Substitutions in a minibinder against a Streptomyces Big-1 domain

The binder covered a mixed surface on its target, a Big-1 domain-containing protein from Streptomyces: a largely nonpolar helical patch and neighboring strands with backbone groups open to hydrogen bonding. All structures and binding outcomes here were computed, and none was measured in an experiment.

Target sequence: MTTPAQQQQQWQQYQQFLQWQQMQQMQQQQQPWQQSQETTVVHKENVHLTTSTVRAGIIGMAQAQLRARLTDLDGEGIAGETISFVVTSTREEFGSSTTDDQGVAQLDTGANIADPQIWISAGTSGYTAIYNGSKRYKSQEARGKFQIAL

Starting binder sequence: NLSKIIKKLMKKIMMITVMLMLYIFNRIMNGDDPDDWHNNEYSEEEEKIIKPTEKIMKELLKPMQKIFKKLQ

Folding the sequences together gives this model.
Amino acid sequence: MTTPAQQQQQWQQYQQFLQWQQMQQMQQQQQPWQQSQETTVVHKENVHLTTSTVRAGIIGMAQAQLRARLTDLDGEGIAGETISFVVTSTREEFGSSTTDDQGVAQLDTGANIADPQIWISAGTSGYTAIYNGSKRYKSQEARGKFQIAL
Amino acid sequence: NLSKIIKKLMKKIMMITVMLMLYIFNRIMNGDDPDDWHNNEYSEEEEKIIKPTEKIMKELLKPMQKIFKKLQ
Repeated sequence: MTTPAQQQQQWQQYQQFLQWQQMQQMQQQQQPWQQSQETTVVHKENVHLTTSTVRAGIIGMAQAQLRARLTDLDGEGIAGETISFVVTSTREEFGSSTTDDQGVAQLDTGANIADPQIWISAGTSGYTAIYNGSKRYKSQEARGKFQIAL
Repeated sequence: NLSKIIKKLMKKIMMITVMLMLYIFNRIMNGDDPDDWHNNEYSEEEEKIIKPTEKIMKELLKPMQKIFKKLQ
């Protein structure tokens, strides 16, 4: 037999559940970065990944120093992390490099690009620096551009 | 042989043409921010130009790609 006090307690629990459900729905509608999905999440830190516009000689063809800088949100460089560099449109890999104490990874694209198709893709779409994340840090990508000089 | 000389000249002219087109496109799109740190994103309008331009330049190279594959 349910007493009046037990019925009121069950009703309050039901109301708290409805309020909790509505609060969860409102949080999901506000902004994606404000979602409280951390209830089950491994806490990885966000990073800043940036690139620069790099010079490439048209006669030397893509003898360019691709550059990316990986920092934490305070702007401090993150050393020892691997950055991959790809052609943006094709995702073909130039290679990878490890960040230094300033968080900078550089990759020499090497000698001349032998395939003109890859050169066209790189020169029109640029390159993309890719950080796949680690135990501590979330993944990130950033686009970079070539500035072609005669 | 005249055929070989014409073939080499065509390859050189085509390569120069593609280089000039790529240079002109690059000056229009990427003319101003050497060696600074940024994310280098293109706007939505710029993206609508990049993909067709890449396709056109690759189509200009199609005959030469066919030749490259046969020479490999």

The 72-residue binder used two helices and the loop between them. Its first helix laid Met15, Val18, Met19 and Leu22 against target residues including Pro116, Trp119 and Ile120. In the loop, Trp37 rested on the target's strands, while Glu54 of the second helix hydrogen-bonded to target Ser89 and Ser121. Each mutant was made from, and compared with, the best sequence so far, called the working design.

D33N with H38R, both in the loop, made no real difference to predicted complex formation. Binder position 33 stayed at the fringe of the interface. Arg38 lost a hydrogen bond to target Thr51 and brought a like charge near target Lys145, but kept the backbone pairing with Thr51, which needs no particular side chain. The starting sequence remained the working design.

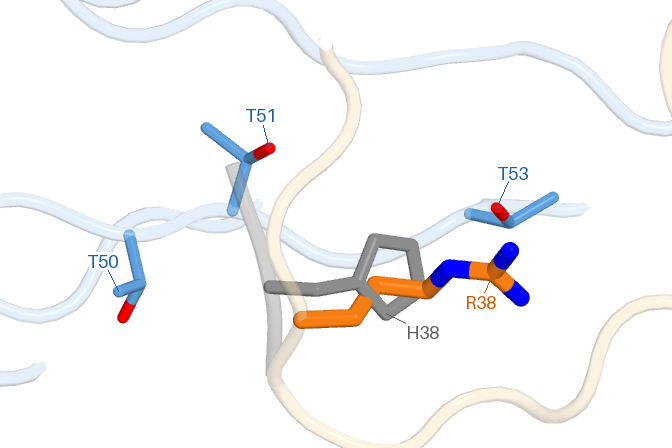
H38R beside target Thr50, Thr51 and Thr53, with the old side chain in gray, the new one in orange and target residues in blue. In every panel, a dashed line is a polar contact in that particular model; the text follows the consensus of the predictions, so the two can differ.

Predicted binding with G31L improved. The loop glycine had only grazed target Gln147, whereas leucine lay against both that residue and target Lys145. Long polar side chains have hydrocarbon stems, and covering these probably helped. Binder Met15 also widened its contacts, and this mutant became the working design.

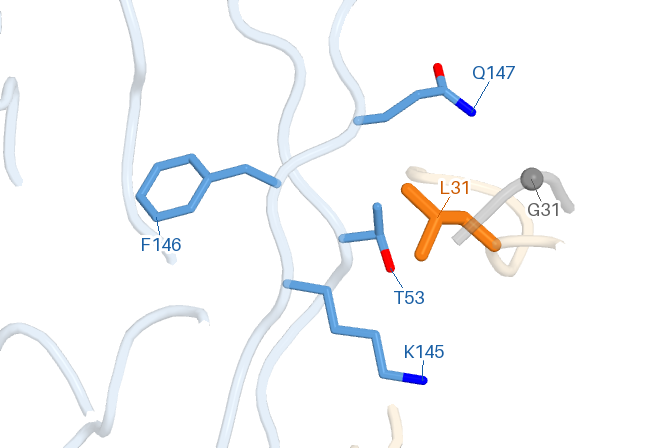
G31L with target Thr53, Lys145, Phe146 and Gln147.

D36E was evaluated for its effect on binding, and the prediction was neutral. Either acid at this loop position only brushed target Thr51 and Ser52, so the extra length apparently found nothing useful. The substitution was not kept.

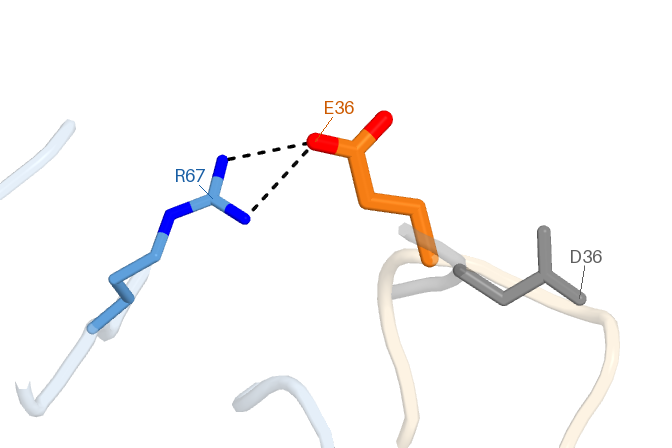
D36E shown with target Arg67.

For N26Y, in the first helix, the predicted consequence was a loss of binding. Asparagine had hydrogen-bonded to the backbone of target Phe146 and Ile148. Tyrosine kept the first bond but traded the second for one to target Gly123. The compact amide seemed to suit the strand better than a bulky ring, and Asn26 stayed.

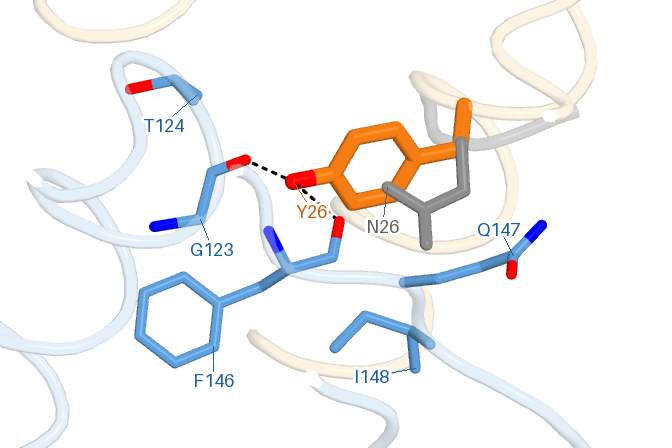
N26Y among target Gly123, Thr124, Phe146, Gln147 and Ile148.

Modelled binding with L22I and H38E held level. In the first helix, isoleucine met target Trp119, Gly123 and Ile148 as leucine had, and binder Glu38 preserved the backbone bonds to target Thr51. Neither substitution was adopted.

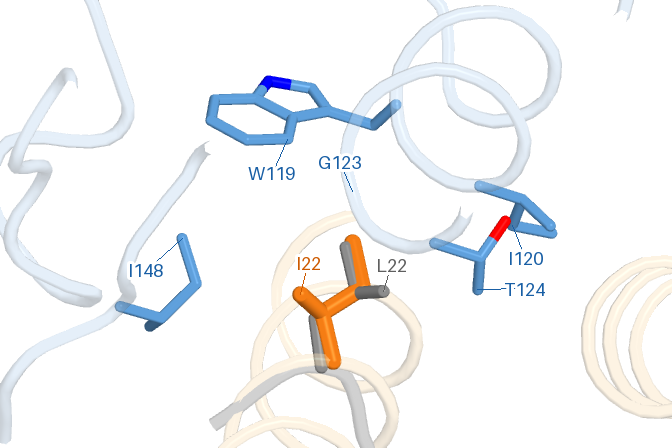
L22I surrounded by target Trp119, Ile120, Gly123 and Ile148.

The loop pair D32S and P34L drew a neutral prediction. Binder position 32 remained marginal, while Leu34 kept proline's contact with target Thr53 and exchanged target Arg55 for Val54 and Gln147. It looked like an even trade, and the working design stood.

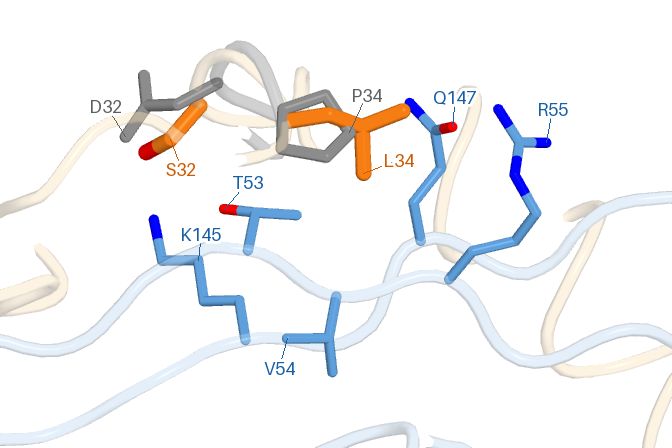
P34L and D32S near target Thr53, Val54, Arg55, Lys145 and Gln147.

E54Q had no clear consequence for predicted complex formation. Glutamine kept the hydrogen bond to target Ser89 and replaced the one to target Ser121 with one to Thr124. A neutral amide could apparently serve these hydroxyl groups in this setting, though Glu54 was retained.

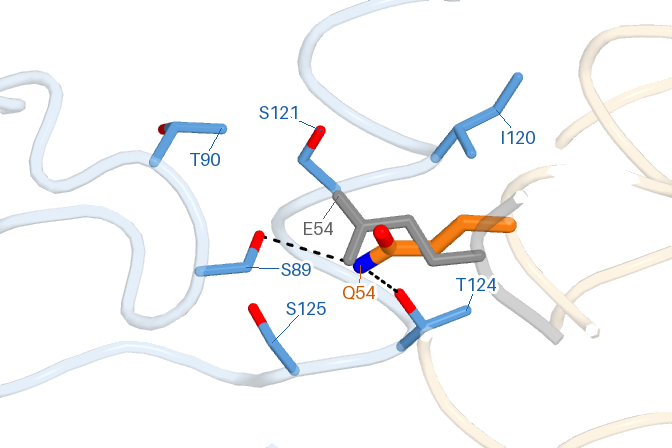
E54Q with target Ser89, Ile120, Ser121 and Thr124.

Computed binding improved with P52K and P63I. Neither position in the second helix touched the target consistently, before or after. Proline lacks the backbone hydrogen that a helix uses, so its removal may have steadied the fold. Elsewhere, binder Thr53 reached target Thr124, and binder Asp35 formed a salt bridge with target Arg55. Both substitutions were carried forward, their separate contributions unknown.

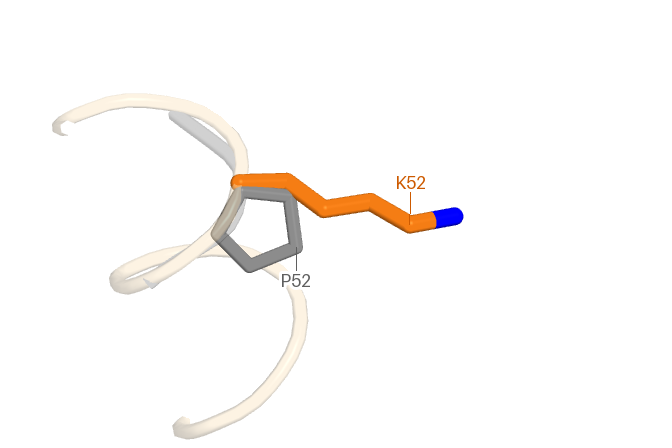
P52K, with no target residue near enough to draw.

F25L and W37E were evaluated together, and the prediction was unfavorable. Leu25 in the first helix still met target Thr124. Glu37, however, gave up the whole patch that tryptophan had covered: target Thr50 to Ser52, Arg67 to Arg69, and Val104. Losing the broad ring was the likelier cause, and the pair was dropped.

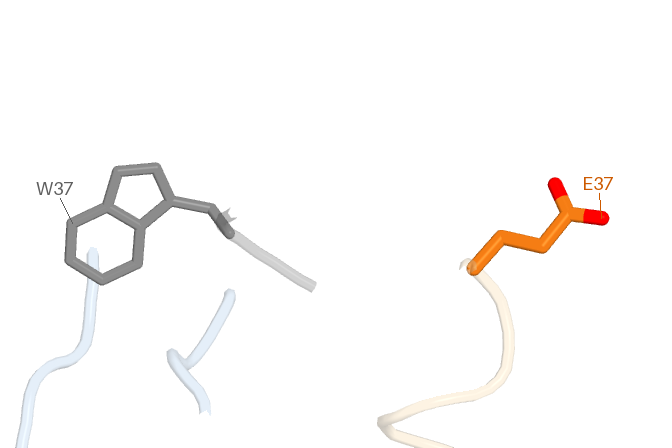
W37E, with the old binder laid onto the new pose and no target residue close enough to draw.

M15Q with E54V brought a large loss in predicted binding. Binder Met15 had lain against target Pro116 and Trp119, but glutamine merely skimmed target Ala114. Valine could not make glutamate's hydrogen bonds to target Ser89 and Ser121. Nonpolar and polar contacts thus vanished together, so neither substitution could take sole blame, and neither was kept.

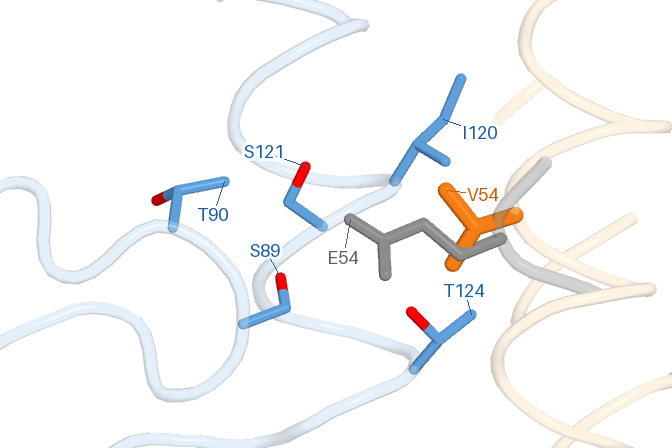
E54V facing target Ser89, Ile120, Ser121 and Thr124.

Predicted binding with D35E and I50S held steady. In the loop, Glu35 lost the salt bridge to target Arg55. In the second helix, Ser50 replaced isoleucine's packing against target Thr124 and Ser125 with a hydrogen bond to the Thr124 backbone, which may have compensated. The working design was unchanged.

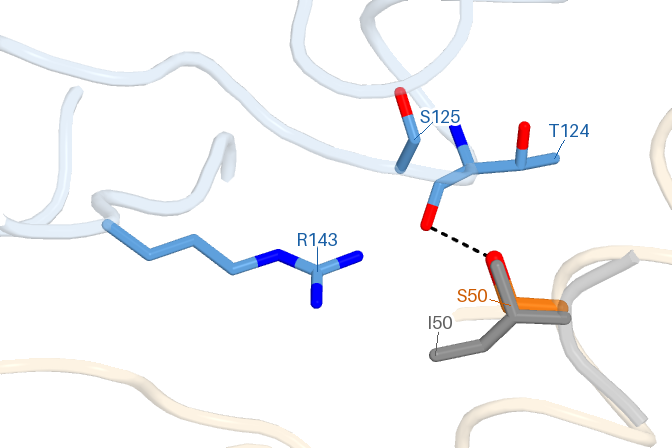
I50S beside target Thr124, Ser125 and Arg143.

For M19L with F25P, the computed verdict was unfavorable. Binder Leu19 stayed against target Ile58 and Trp119, swapping Ile148 for Met61. Pro25 lost phenylalanine's contact with target Thr124 and may also have distorted the first helix, making it the stronger suspect. Both were set aside.

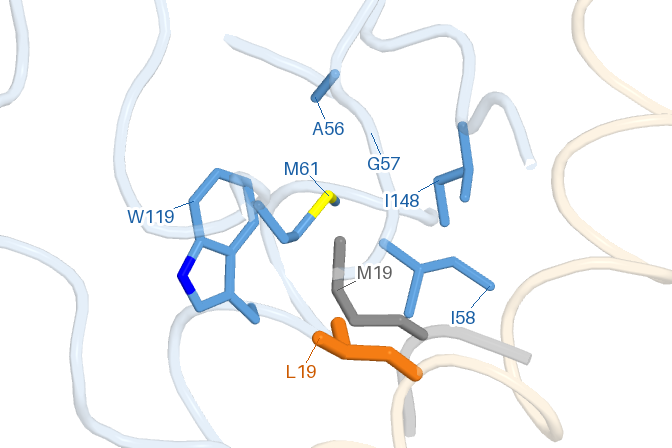
M19L among target Ile58, Met61, Trp119 and Ile148.

I16L with N30G brought a gain in predicted complex formation. Position 16 in the first helix only grazed target Ile58 with either side chain. Binder Asn30 had made no lasting contact, but the backbone of Gly30 hydrogen-bonded to target Lys145, and binder Arg27 gained a bond to the backbone of target Ile148. Glycine's flexibility may have let the loop settle differently. The pair entered the working design.

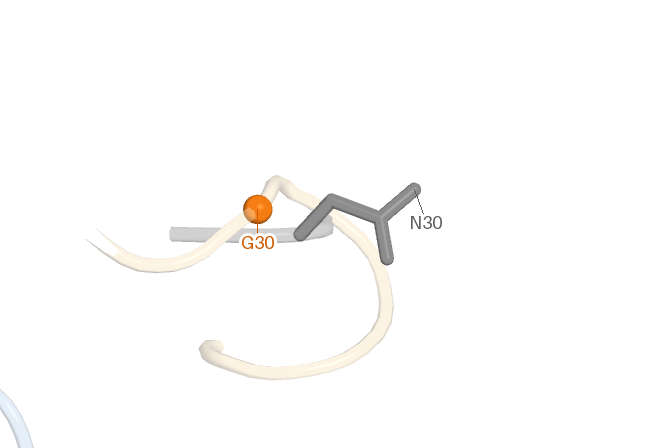
N30G, with no target residue within drawing distance.

Modelled binding with H38N and E54Q worsened. Binder Asn38 kept the backbone bonds to target Thr51, and Gln54 again switched a hydrogen bond from target Ser121 to Thr124. Since E54Q alone had been neutral earlier, the cause could have been Asn38, the combination or the altered background. The mutant was discarded.

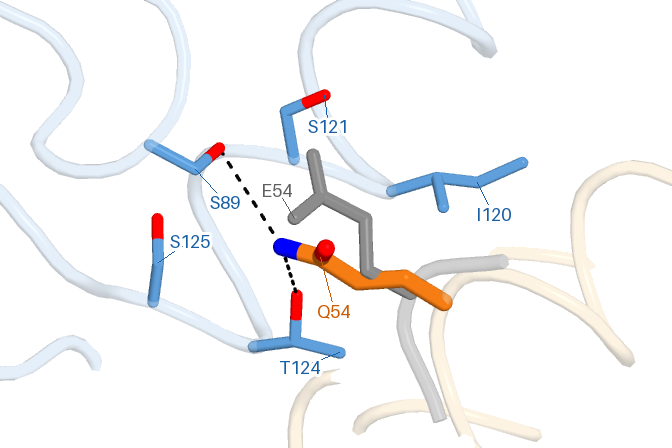
E54Q near target Ser89, Ser121, Thr124 and Ser125.

L22I and H38E were evaluated again on the newer working design, and the prediction was strongly unfavorable. Both positions kept their contacts, and Glu38 even added a salt bridge to target Lys145. Binder Arg27 and Gly30 lost their recently acquired hydrogen bonds, but the contacts did not fully explain so large a drop. The pair, tolerated in an earlier background, was rejected.

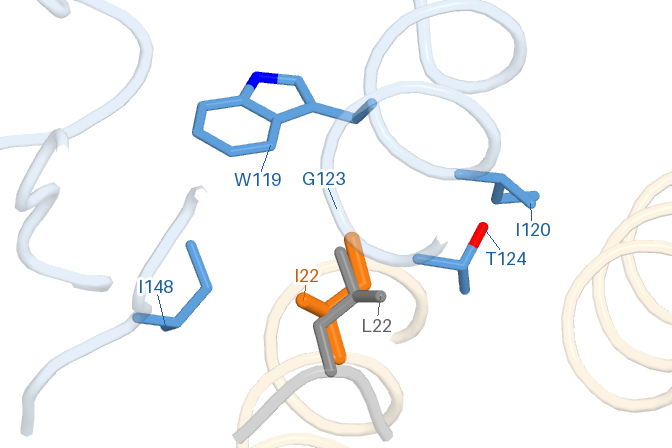
L22I with target Trp119, Gly123, Thr124 and Ile148.

The predicted consequence of I50Q was a loss of binding. Glutamine touched target Thr124 and Ser125 just as isoleucine had, but without the backbone hydrogen bond that serine had found. A polar group may have been costly here without such a partner, and Ile50 stayed.

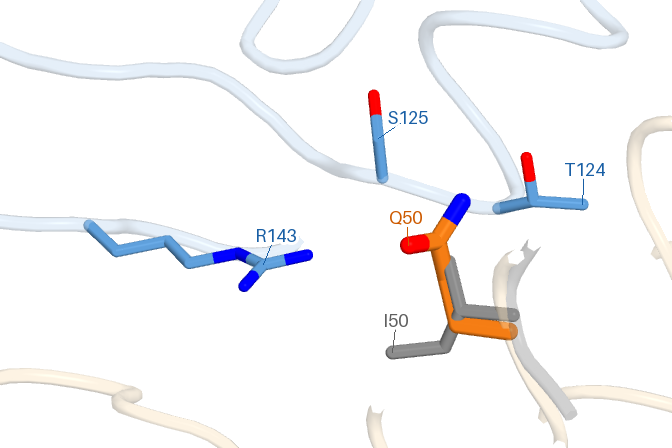
I50Q alongside target Thr124, Ser125 and Arg143.

Computed binding with L16V and F25Y held. Binder Val16 remained peripheral, while Tyr25 kept a ring against target Thr124 and added a hydrogen bond to its backbone. The bond from binder Gly30 to target Lys145 disappeared here too, suggesting it was not decisive alone. Neither substitution was taken up.

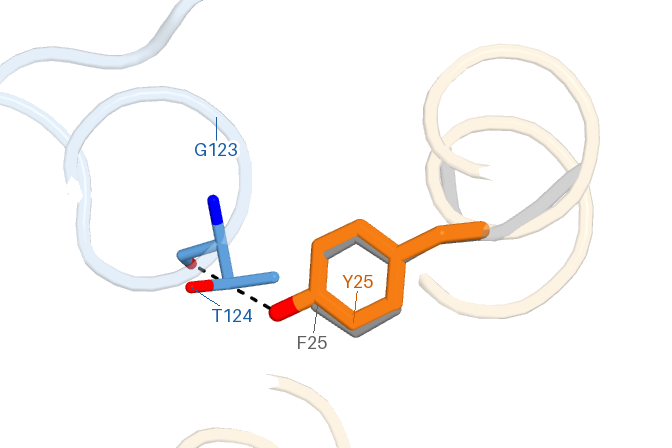
F25Y next to target Gly123 and Thr124.

D32N with E54M received an unfavorable prediction. Binder Asp32, once marginal, by now formed a salt bridge with target Lys145 and hydrogen bonds with target Thr53 and Gln147, all of which asparagine lost. Met54 lay against target Ser89 and Ser121 without bonding to them. Either loss could have mattered, and both acids were retained.

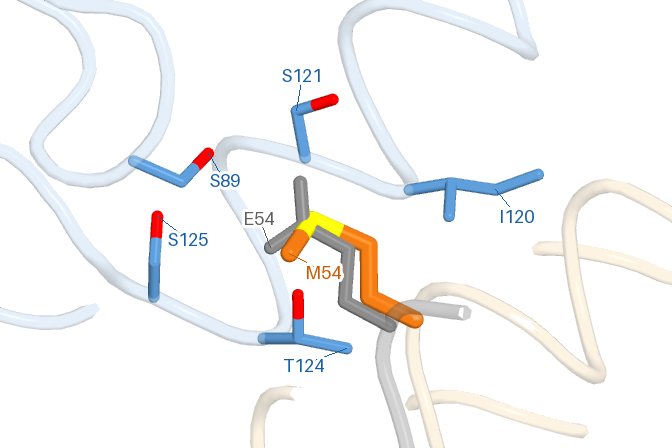
E54M with target Ser89, Ile120, Ser121 and Thr124.

W37D meant a loss in predicted complex formation. Like glutamate before it, aspartate made no stable contact with the strand surface that tryptophan had covered. This substitution came alone, so it tied the loss to binder position 37, where a small acid apparently could not replace a wide aromatic face. Trp37 stayed.

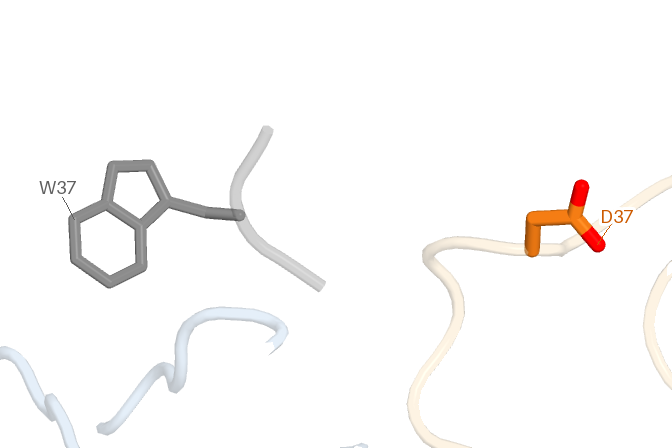
W37D, with the old binder overlaid on the new pose and no target residue near enough to show.

The best design overall carried G31L, P52K, P63I, I16L and N30G. It was predicted to bind far better than the start, and its interface was modelled with confidence.

Final binder sequence: NLSKIIKKLMKKIMMLTVMLMLYIFNRIMGLDDPDDWHNNEYSEEEEKIIKKTEKIMKELLKIMQKIFKKLQ

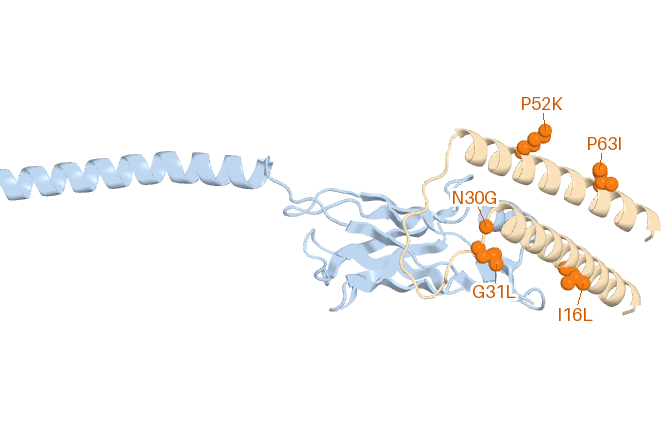
The final complex, with the target in pale blue, the binder in pale orange and side chains that differ from the start as orange spheres.

The predictions favored a binder whose first helix offered a nonpolar face, with Met15, Val18, Met19, Leu22 and Tyr23 covering the target around Ile58, Pro116, Trp119, Ile120 and Ile148. That helix also suited an aromatic ring at position 25 and a compact amide at 26. In the binder's loop, they favored tryptophan at 37, leucine at 31 and, with less certainty, glycine at 30 and aspartate at 32. Position 38 bonded through its backbone, though histidine was the safest choice in the final background. The second helix did best without its prolines, with Ile50 against target Thr124 and a hydrogen-bonding side chain, preferably glutamate, at 54.

The changes to avoid, by these predictions, were an acid at binder position 37, tyrosine at 26 and glutamine at 50. Paired substitutions also cast doubt on proline at 25, glutamine at 15, nonpolar residues at 54, and L22I with H38E, whose effect depended heavily on the rest of the binder.